The target was a DUF7344 domain-containing protein from unclassified Halobacteriales.

Target sequence: MVDSPGDSEPDEIANAVFRALSNTERRYVLYYLRARRAVDVDELATVVAGWLGARESDQGIVDPEDRKRVRIRLYHDHLPRLADEGFVRYDRERVEVELEPVPETLDTVLDLSLQHERDATVGYDPGPNAGR

Starting nanobody, numbered sequentially along the chain: EVQLQASGGGLVQAGGSLRLSCAASRSIDEFIEMGWYRQAPGKQRELVASIMLYGTITYPDSVKGRFAISRDNAENTVYLQMNSLKPEDTAVYYCNTRLFGRGQFWGQGTQVTVSS

This is the structural model for those sequences.
């Protein structure tokens, strides 16, 4: 019986990483937070919406309604989910988010996924309500 | 929406140095990659240097060891330091920023001329 609270099995870490990264908007959140470490949710929503829009249009124009929908999903779904996995600290009252120290596995997969998405002629999955 | 202003070009003798600057109208942390390309008369535009959001840098063999790309997040600027310049480096140099997919933005070019 495992009785140590600090015993994270490699499978548990990998599963948490893949759960977090299974959604395009959560990947974008983590990409940006790795660069900025801490931001407010409005800034984050603007960047994520802009990145989603750039995939769908050569102009990269952000529709205000798309930004609004992204903000709602960040606040109610993505940020709470990332916080539950221990990857971000999400302050609901200040509406701010900060990247936690993350496992090496997450950094590695983020590097690979960013490279893949930079080259993307492949499809993307912005989540059920992301996009237009 | 995204505006890029490239500067620093000019005339220089072979063996000399120039530093190009590319100032962005938005925080450079919003782009997944920034880079420099060049186009000589009669040639295709080619990559000269790129830097990814997390700092990974790429150079083609033709400039490796002579050119260095860097970021200054406080100034929203990316630089290209060009040393040991050769007449073959003569070209119009363009800065470029890249988002996901095919979202690319280009600055106006700056002429670099290297005399023998």
């Amino acid at each position: 019986m495992v009785d140590s609270p600090g015993d994270s099995e490699p499978d548990e870490i990998a599963n948490a990483v893949f759960r977090a990264l299974s959604n395009t908007e959560r990947r974008y959140v983590l990409y940006y937070l790795r660069a900025r470490r801490a931001v407010d949710v409005d800034e984050l929503a603007t960047v994520v919406a802009g990145w989603l829009g750039a995939r769908e249009s050569d102009q990269g124009i952000v529709d205000p309604e798309d930004r609004k929908r992204v903000r709602i999903r960040l606040y109610h779904d993505h940020l709470p989910r990332l916080a539950d996995e221990g990857f971000v600290r999400y302050d609901r009252e200040r509406v701010e988010v900060e990247l936690e120290p993350v496992p090496e596995t997450l950094d590695t997969v983020l590097d690979l996924s960013l490279q893949h998405e930079r080259d993307a002629t492949v499809g993307y999955d912005p989540g059920p309500n992301a996009g237009r | 929406e995204v505006q890029l202003q490239a500067s620093g070009g000019g005339l220089v003798q072979a063996g000399g140095s120039l530093r190009l600057s590319c100032a962005a109208s938005r925080s450079i942390d919003e782009f997944i990659e920034m880079g420099w390309y060049r186009q000589a008369p009669g040639k295709q535009r080619e990559l000269v240097a790129s830097i990814m959001l997390y700092g990974t840098i790429t150079y083609p063999d033709s400039v490796k060891g002579r050119f260095a790309i860097s970021r200054d997040n406080a100034e929203n600027t990316v630089y290209l330091q060009m040393n040991s310049l050769k007449p073959e480096d003569t070209a119009v140099y363009y800065c470029n920023t890249r988002l996901f997919g095919r979202g690319q933005f280009w600055g106006q070019g700056t002429q670099v001329t290297v005399s023998s």

Every structure and binding outcome here was computed, and nothing was measured.

## Mutant 1: position 54

Tyr54→Val, in the nanobody's CDR2, lowered predicted affinity. The tyrosine had rested against target Tyr31, Arg34 and Leu114 and hydrogen-bonded to the Tyr31 backbone. The mutant could not be placed reliably, but valine probably lacked the reach for those contacts, and its side chain cannot hydrogen-bond. The starting design remained the current lead.

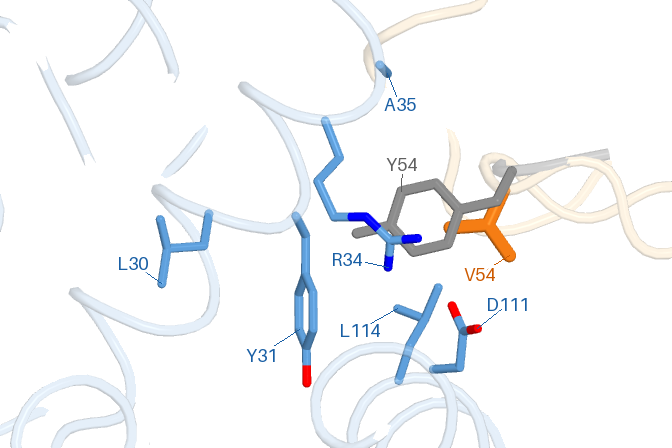
Tyr54→Val overlaid on the earlier pose, with the old side chain gray, the new one orange and target residues, including Tyr31, Arg34 and Leu114, blue. Dashes in these pictures mark polar contacts in a single prediction; the text goes by what most predictions agree on, which may be fewer bonds.

## Mutant 2: position 52

Met52→Asn, also in CDR2, was predicted to be beneficial and became the current lead. Methionine had leaned on target Leu114 and Arg118, whereas asparagine only grazed Leu114. The nanobody shifted, and its Tyr54 settled against target Leu110, moving its hydrogen bond from the backbone of Tyr31 to that of Leu110. The gain may have come from this reseating more than from asparagine's own contact.

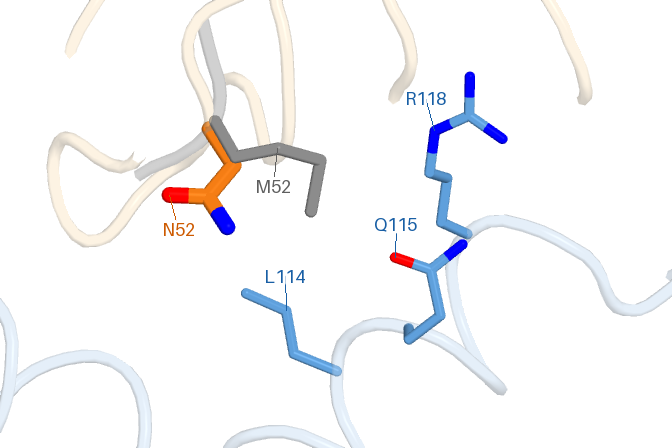
Met52→Asn beside target Leu114, Gln115 and Arg118.

## Mutant 3: position 100

Predicted affinity fell with Phe100→Pro in CDR3. The phenyl ring had nestled among target Tyr28, Tyr31, Trp51, Leu114 and Glu117. In a shifted pose, proline reached only Tyr28 and Trp51. It probably filled too little of this aromatic-rich site, and may also have constrained the loop.

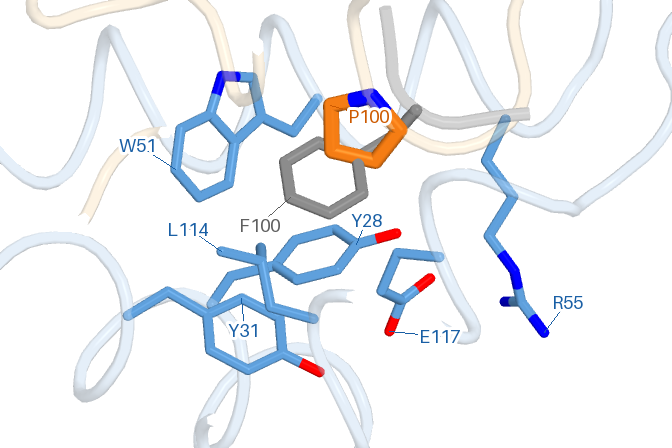
Phe100→Pro among target Tyr28, Tyr31, Trp51, Leu114 and Glu117.

## Mutant 4: position 33

Glu33→Ser, in CDR1, was predicted to be strongly deleterious. Glutamate had lain against target Arg118 and formed a salt bridge with it. No dependable pose emerged for serine, which is short and uncharged, so losing that ion pair was the likely cause.

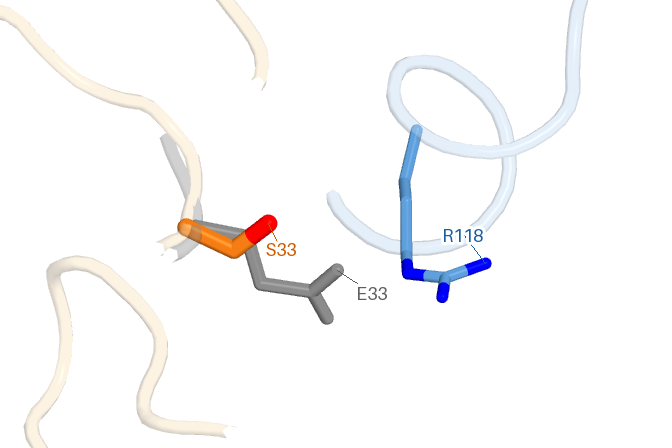
Glu33→Ser overlaid on the earlier pose, with target Arg118.

## Mutant 5: position 29

With Asp29→Gln in CDR1, predicted affinity rose, and the mutation joined Asn52 in the current lead. A salt bridge to target Arg36 gave way to a hydrogen bond with the same residue. That exchange alone does not explain the gain, though a neutral amide may cost less to strip of water than a carboxylate.

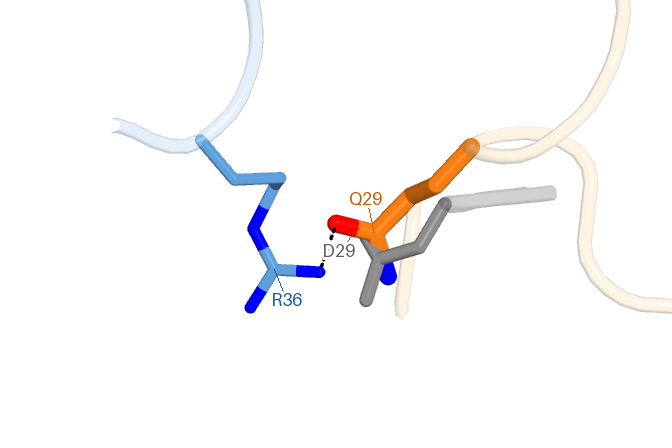
Asp29→Gln next to target Arg36.

## Mutant 6: position 33

Glu33→Asp sent predicted affinity sharply down. Aspartate kept the charge that had paired with target Arg118, yet the binding mode became uncertain. Charge alone was apparently insufficient: a side chain shorter by one methylene may have been unable to position its carboxylate against the arginine.

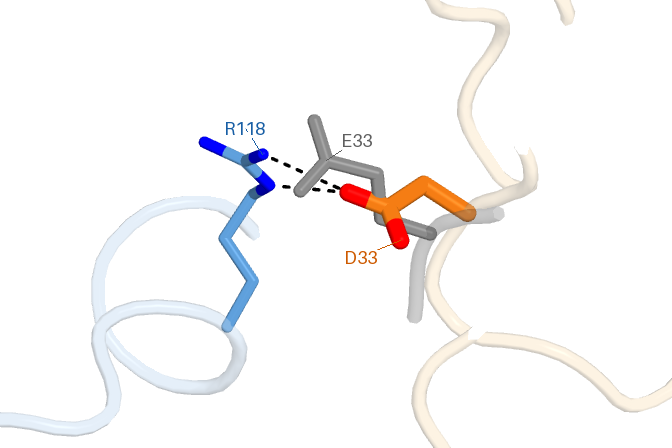
Glu33→Asp with target Arg118.

## Mutant 7: position 104

Gln104→Tyr, in CDR3, caused a large fall in predicted affinity. Glutamine had only brushed target Thr121, Val122 and Gly123, and the mutant had no well-defined pose. Such light contacts do not account for the loss, although the bulky ring may have been hard to accommodate.

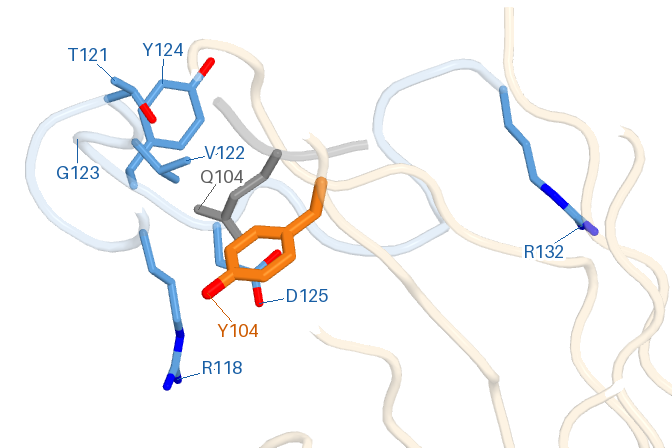
Gln104→Tyr near target Thr121, Val122, Gly123 and Asp125.

## Mutant 8: position 101

Gly101→Phe, in CDR3, was predicted to be highly deleterious. Glycine had made no persistent contact with the target, and with phenylalanine the complex could not be modelled with confidence. The loop may have needed glycine's backbone freedom, or simply the absence of a side chain, to seat the neighbouring Phe100.

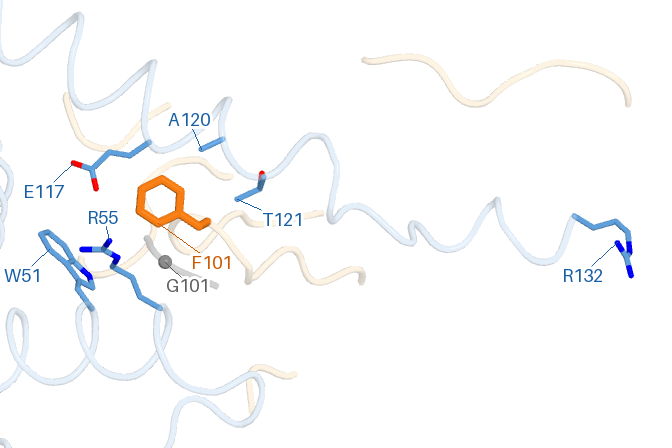
Gly101→Phe near target Trp51, Arg55, Glu117 and Thr121.

## Mutant 9: position 98

Arg98→Lys, in CDR3, reduced predicted affinity. Arginine had touched target Arg118, despite their like charges, and had both contacted and hydrogen-bonded to target Thr121. Lysine kept only the packing against Thr121, and nanobody Arg102 lost its hydrogen bond to the target Ala54 backbone. New contacts from nanobody Gln29 to target Arg36 and from nanobody Gln104 to target Val122 evidently did not compensate. Lysine seems to have retained an awkward charge while giving up useful interactions.

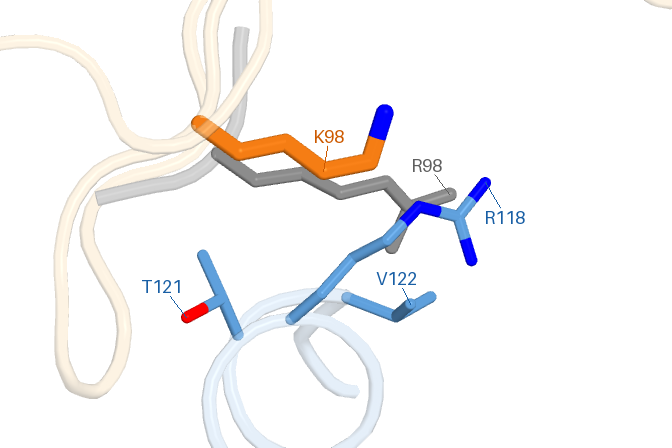
Arg98→Lys beside target Arg118, Thr121 and Val122.

## Mutant 10: position 32

Predicted affinity dropped steeply with Ile32→Asn in CDR1. Isoleucine had sat against Leu114, Glu117 and Arg118 on a target helix, and the mutant's placement was unresolved. A polar amide was probably a poor match for a surface offering leucine and the aliphatic stems of charged side chains.

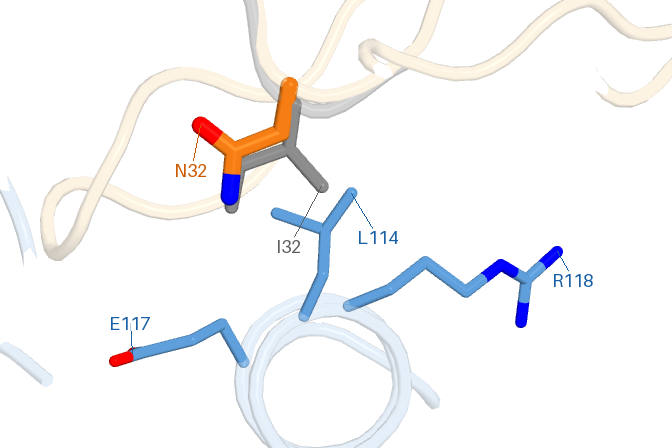
Ile32→Asn overlaid on the earlier pose, with target Leu114, Glu117 and Arg118.

## Mutant 11: position 54

Tyr54→Ser greatly lowered predicted affinity. In the current lead, tyrosine spanned target Tyr31, Arg34, Ala35, Leu110 and Leu114 and hydrogen-bonded to the Leu110 backbone. Serine yielded no trustworthy pose. Its hydroxyl was presumably of little use without a ring to carry it outward and cover the surrounding surface.

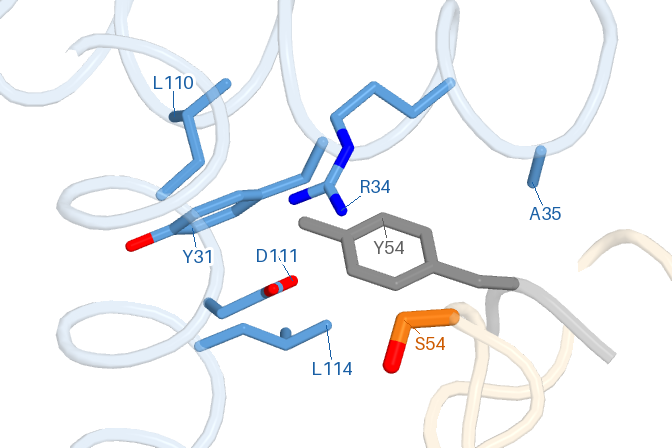
Tyr54→Ser among target Tyr31, Arg34, Ala35, Leu110 and Leu114.

## Mutant 12: position 33

The charge reversal Glu33→Arg was predicted to be severely deleterious. It removed the salt-bridge partner of target Arg118, and the nanobody found no convincing orientation. Repulsion may have contributed, but the serine and aspartate results suggested that losing glutamate was damaging enough.

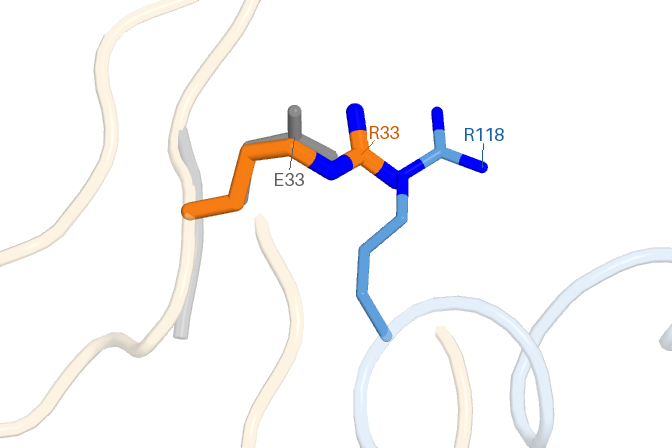
Glu33→Arg overlaid on the earlier pose, with target Arg118.

## Mutant 13: position 54

With Tyr54→Gln, predicted affinity fell far below that of the current lead. The mutant's contacts could not be assigned reliably. Glutamine could in principle donate a hydrogen bond to the target Leu110 backbone, but probably could not replace the ring's broad contact with target Tyr31, Arg34 and Leu114. Together with valine and serine, it pointed to a need for aromatic bulk here.

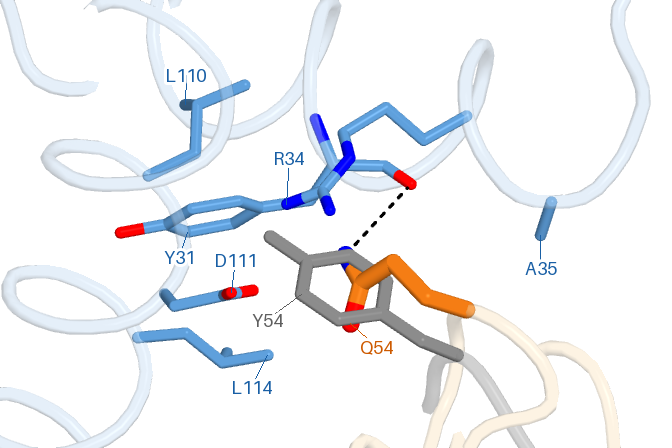
Tyr54→Gln among target Tyr31, Arg34, Leu110 and Leu114.

## Mutant 14: position 26

Arg26→Leu, in CDR1, was predicted to be deleterious. Arginine had formed a salt bridge with Glu56 in a target loop, while leucine made no lasting contact. Loss of that charge pair was the simplest explanation.

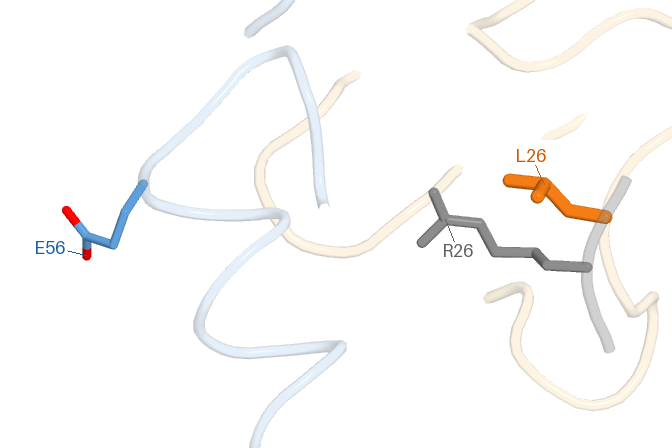
Arg26→Leu with target Glu56.

## Mutant 15: position 98

Arg98→Val raised predicted affinity greatly and was carried into the current lead alongside Gln29 and Asn52. Valine gave up the hydrogen bond to target Thr121 but fitted against target Arg118, Thr121 and Val122 without bringing a positive charge.

The pose also shifted. Nanobody Gly101 gained a main-chain hydrogen bond with the backbone of target Trp51, and nanobody Arg102 came against target Glu56 to form a salt bridge, while nanobody Ile32 lost touch with target Glu117. The contrast with lysine suggested that a compact, neutral side chain relieved repulsion from Arg118 and let CDR3 seat better, though size and charge were not tested separately.

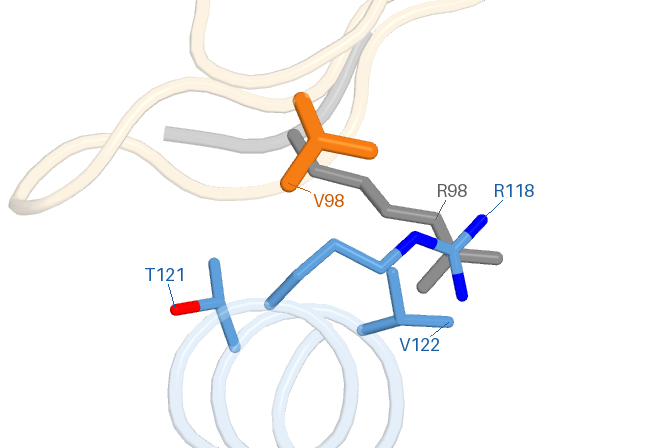
Arg98→Val beside target Arg118, Thr121 and Val122.

## Mutant 16: position 100

Phe100→Leu was predicted to be roughly neutral, and the current lead kept phenylalanine. Leucine held on to target Tyr28, Trp51 and Glu117 but not Tyr31 or Leu114, and nanobody Val98 lost contact with target Arg118. A sizeable hydrophobic side chain apparently sufficed without being aromatic. Proline had not, although it was tested in an earlier lead.

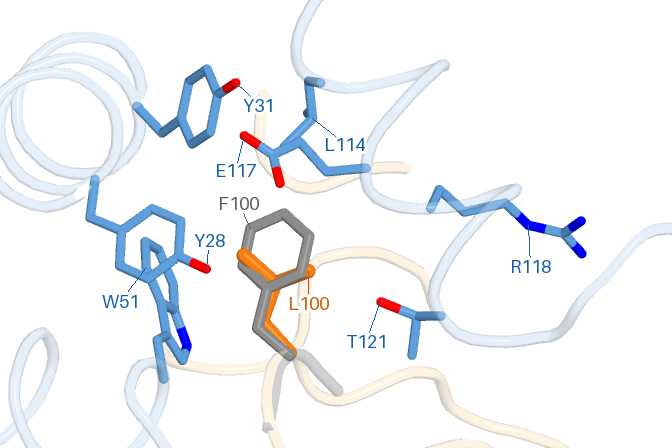
Phe100→Leu among target Tyr28, Tyr31, Trp51, Leu114 and Glu117.

## The final design and what the target favors

The best design was Asp29→Gln + Met52→Asn + Arg98→Val, with a confidently modelled interface and predicted affinity far above that of the starting nanobody.

Final sequence: EVQLQASGGGLVQAGGSLRLSCAASRSIQEFIEMGWYRQAPGKQRELVASINLYGTITYPDSVKGRFAISRDNAENTVYLQMNSLKPEDTAVYYCNTVLFGRGQFWGQGTQVTVSS

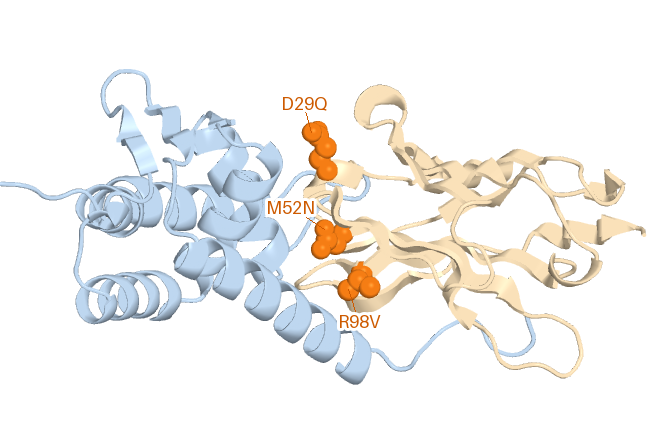
The whole final complex, with the target pale blue, the nanobody pale orange and the side chains that differ from the start as orange spheres.

The predictions favored a binder that covers the target's helical surface around Tyr31, Trp51 and Leu114 with hydrophobic side chains. On the nanobody, that meant tyrosine at 54, which also reached the target Leu110 backbone, isoleucine at 32, and phenylalanine or leucine at 100. Nanobody Leu53 shared this surface but was never varied.

Around that core, the predictions favored matched charges. Target Arg118 was best met by glutamate at binder position 33, with a small nonpolar valine at 98, and target Glu56 paired with binder Arg26 and Arg102. Neutral amides were preferred over the starting residues at binder positions 29 and 52, although neither was among the final design's main contacts.

The binder changes to avoid, by these predictions, were shortening Glu33 or altering its charge, replacing Tyr54 with smaller nonaromatic residues, putting a polar residue such as asparagine at 32 or proline at 100, removing the charge at 26, keeping a positive charge at 98, and adding aromatic bulk at Gly101 or Gln104.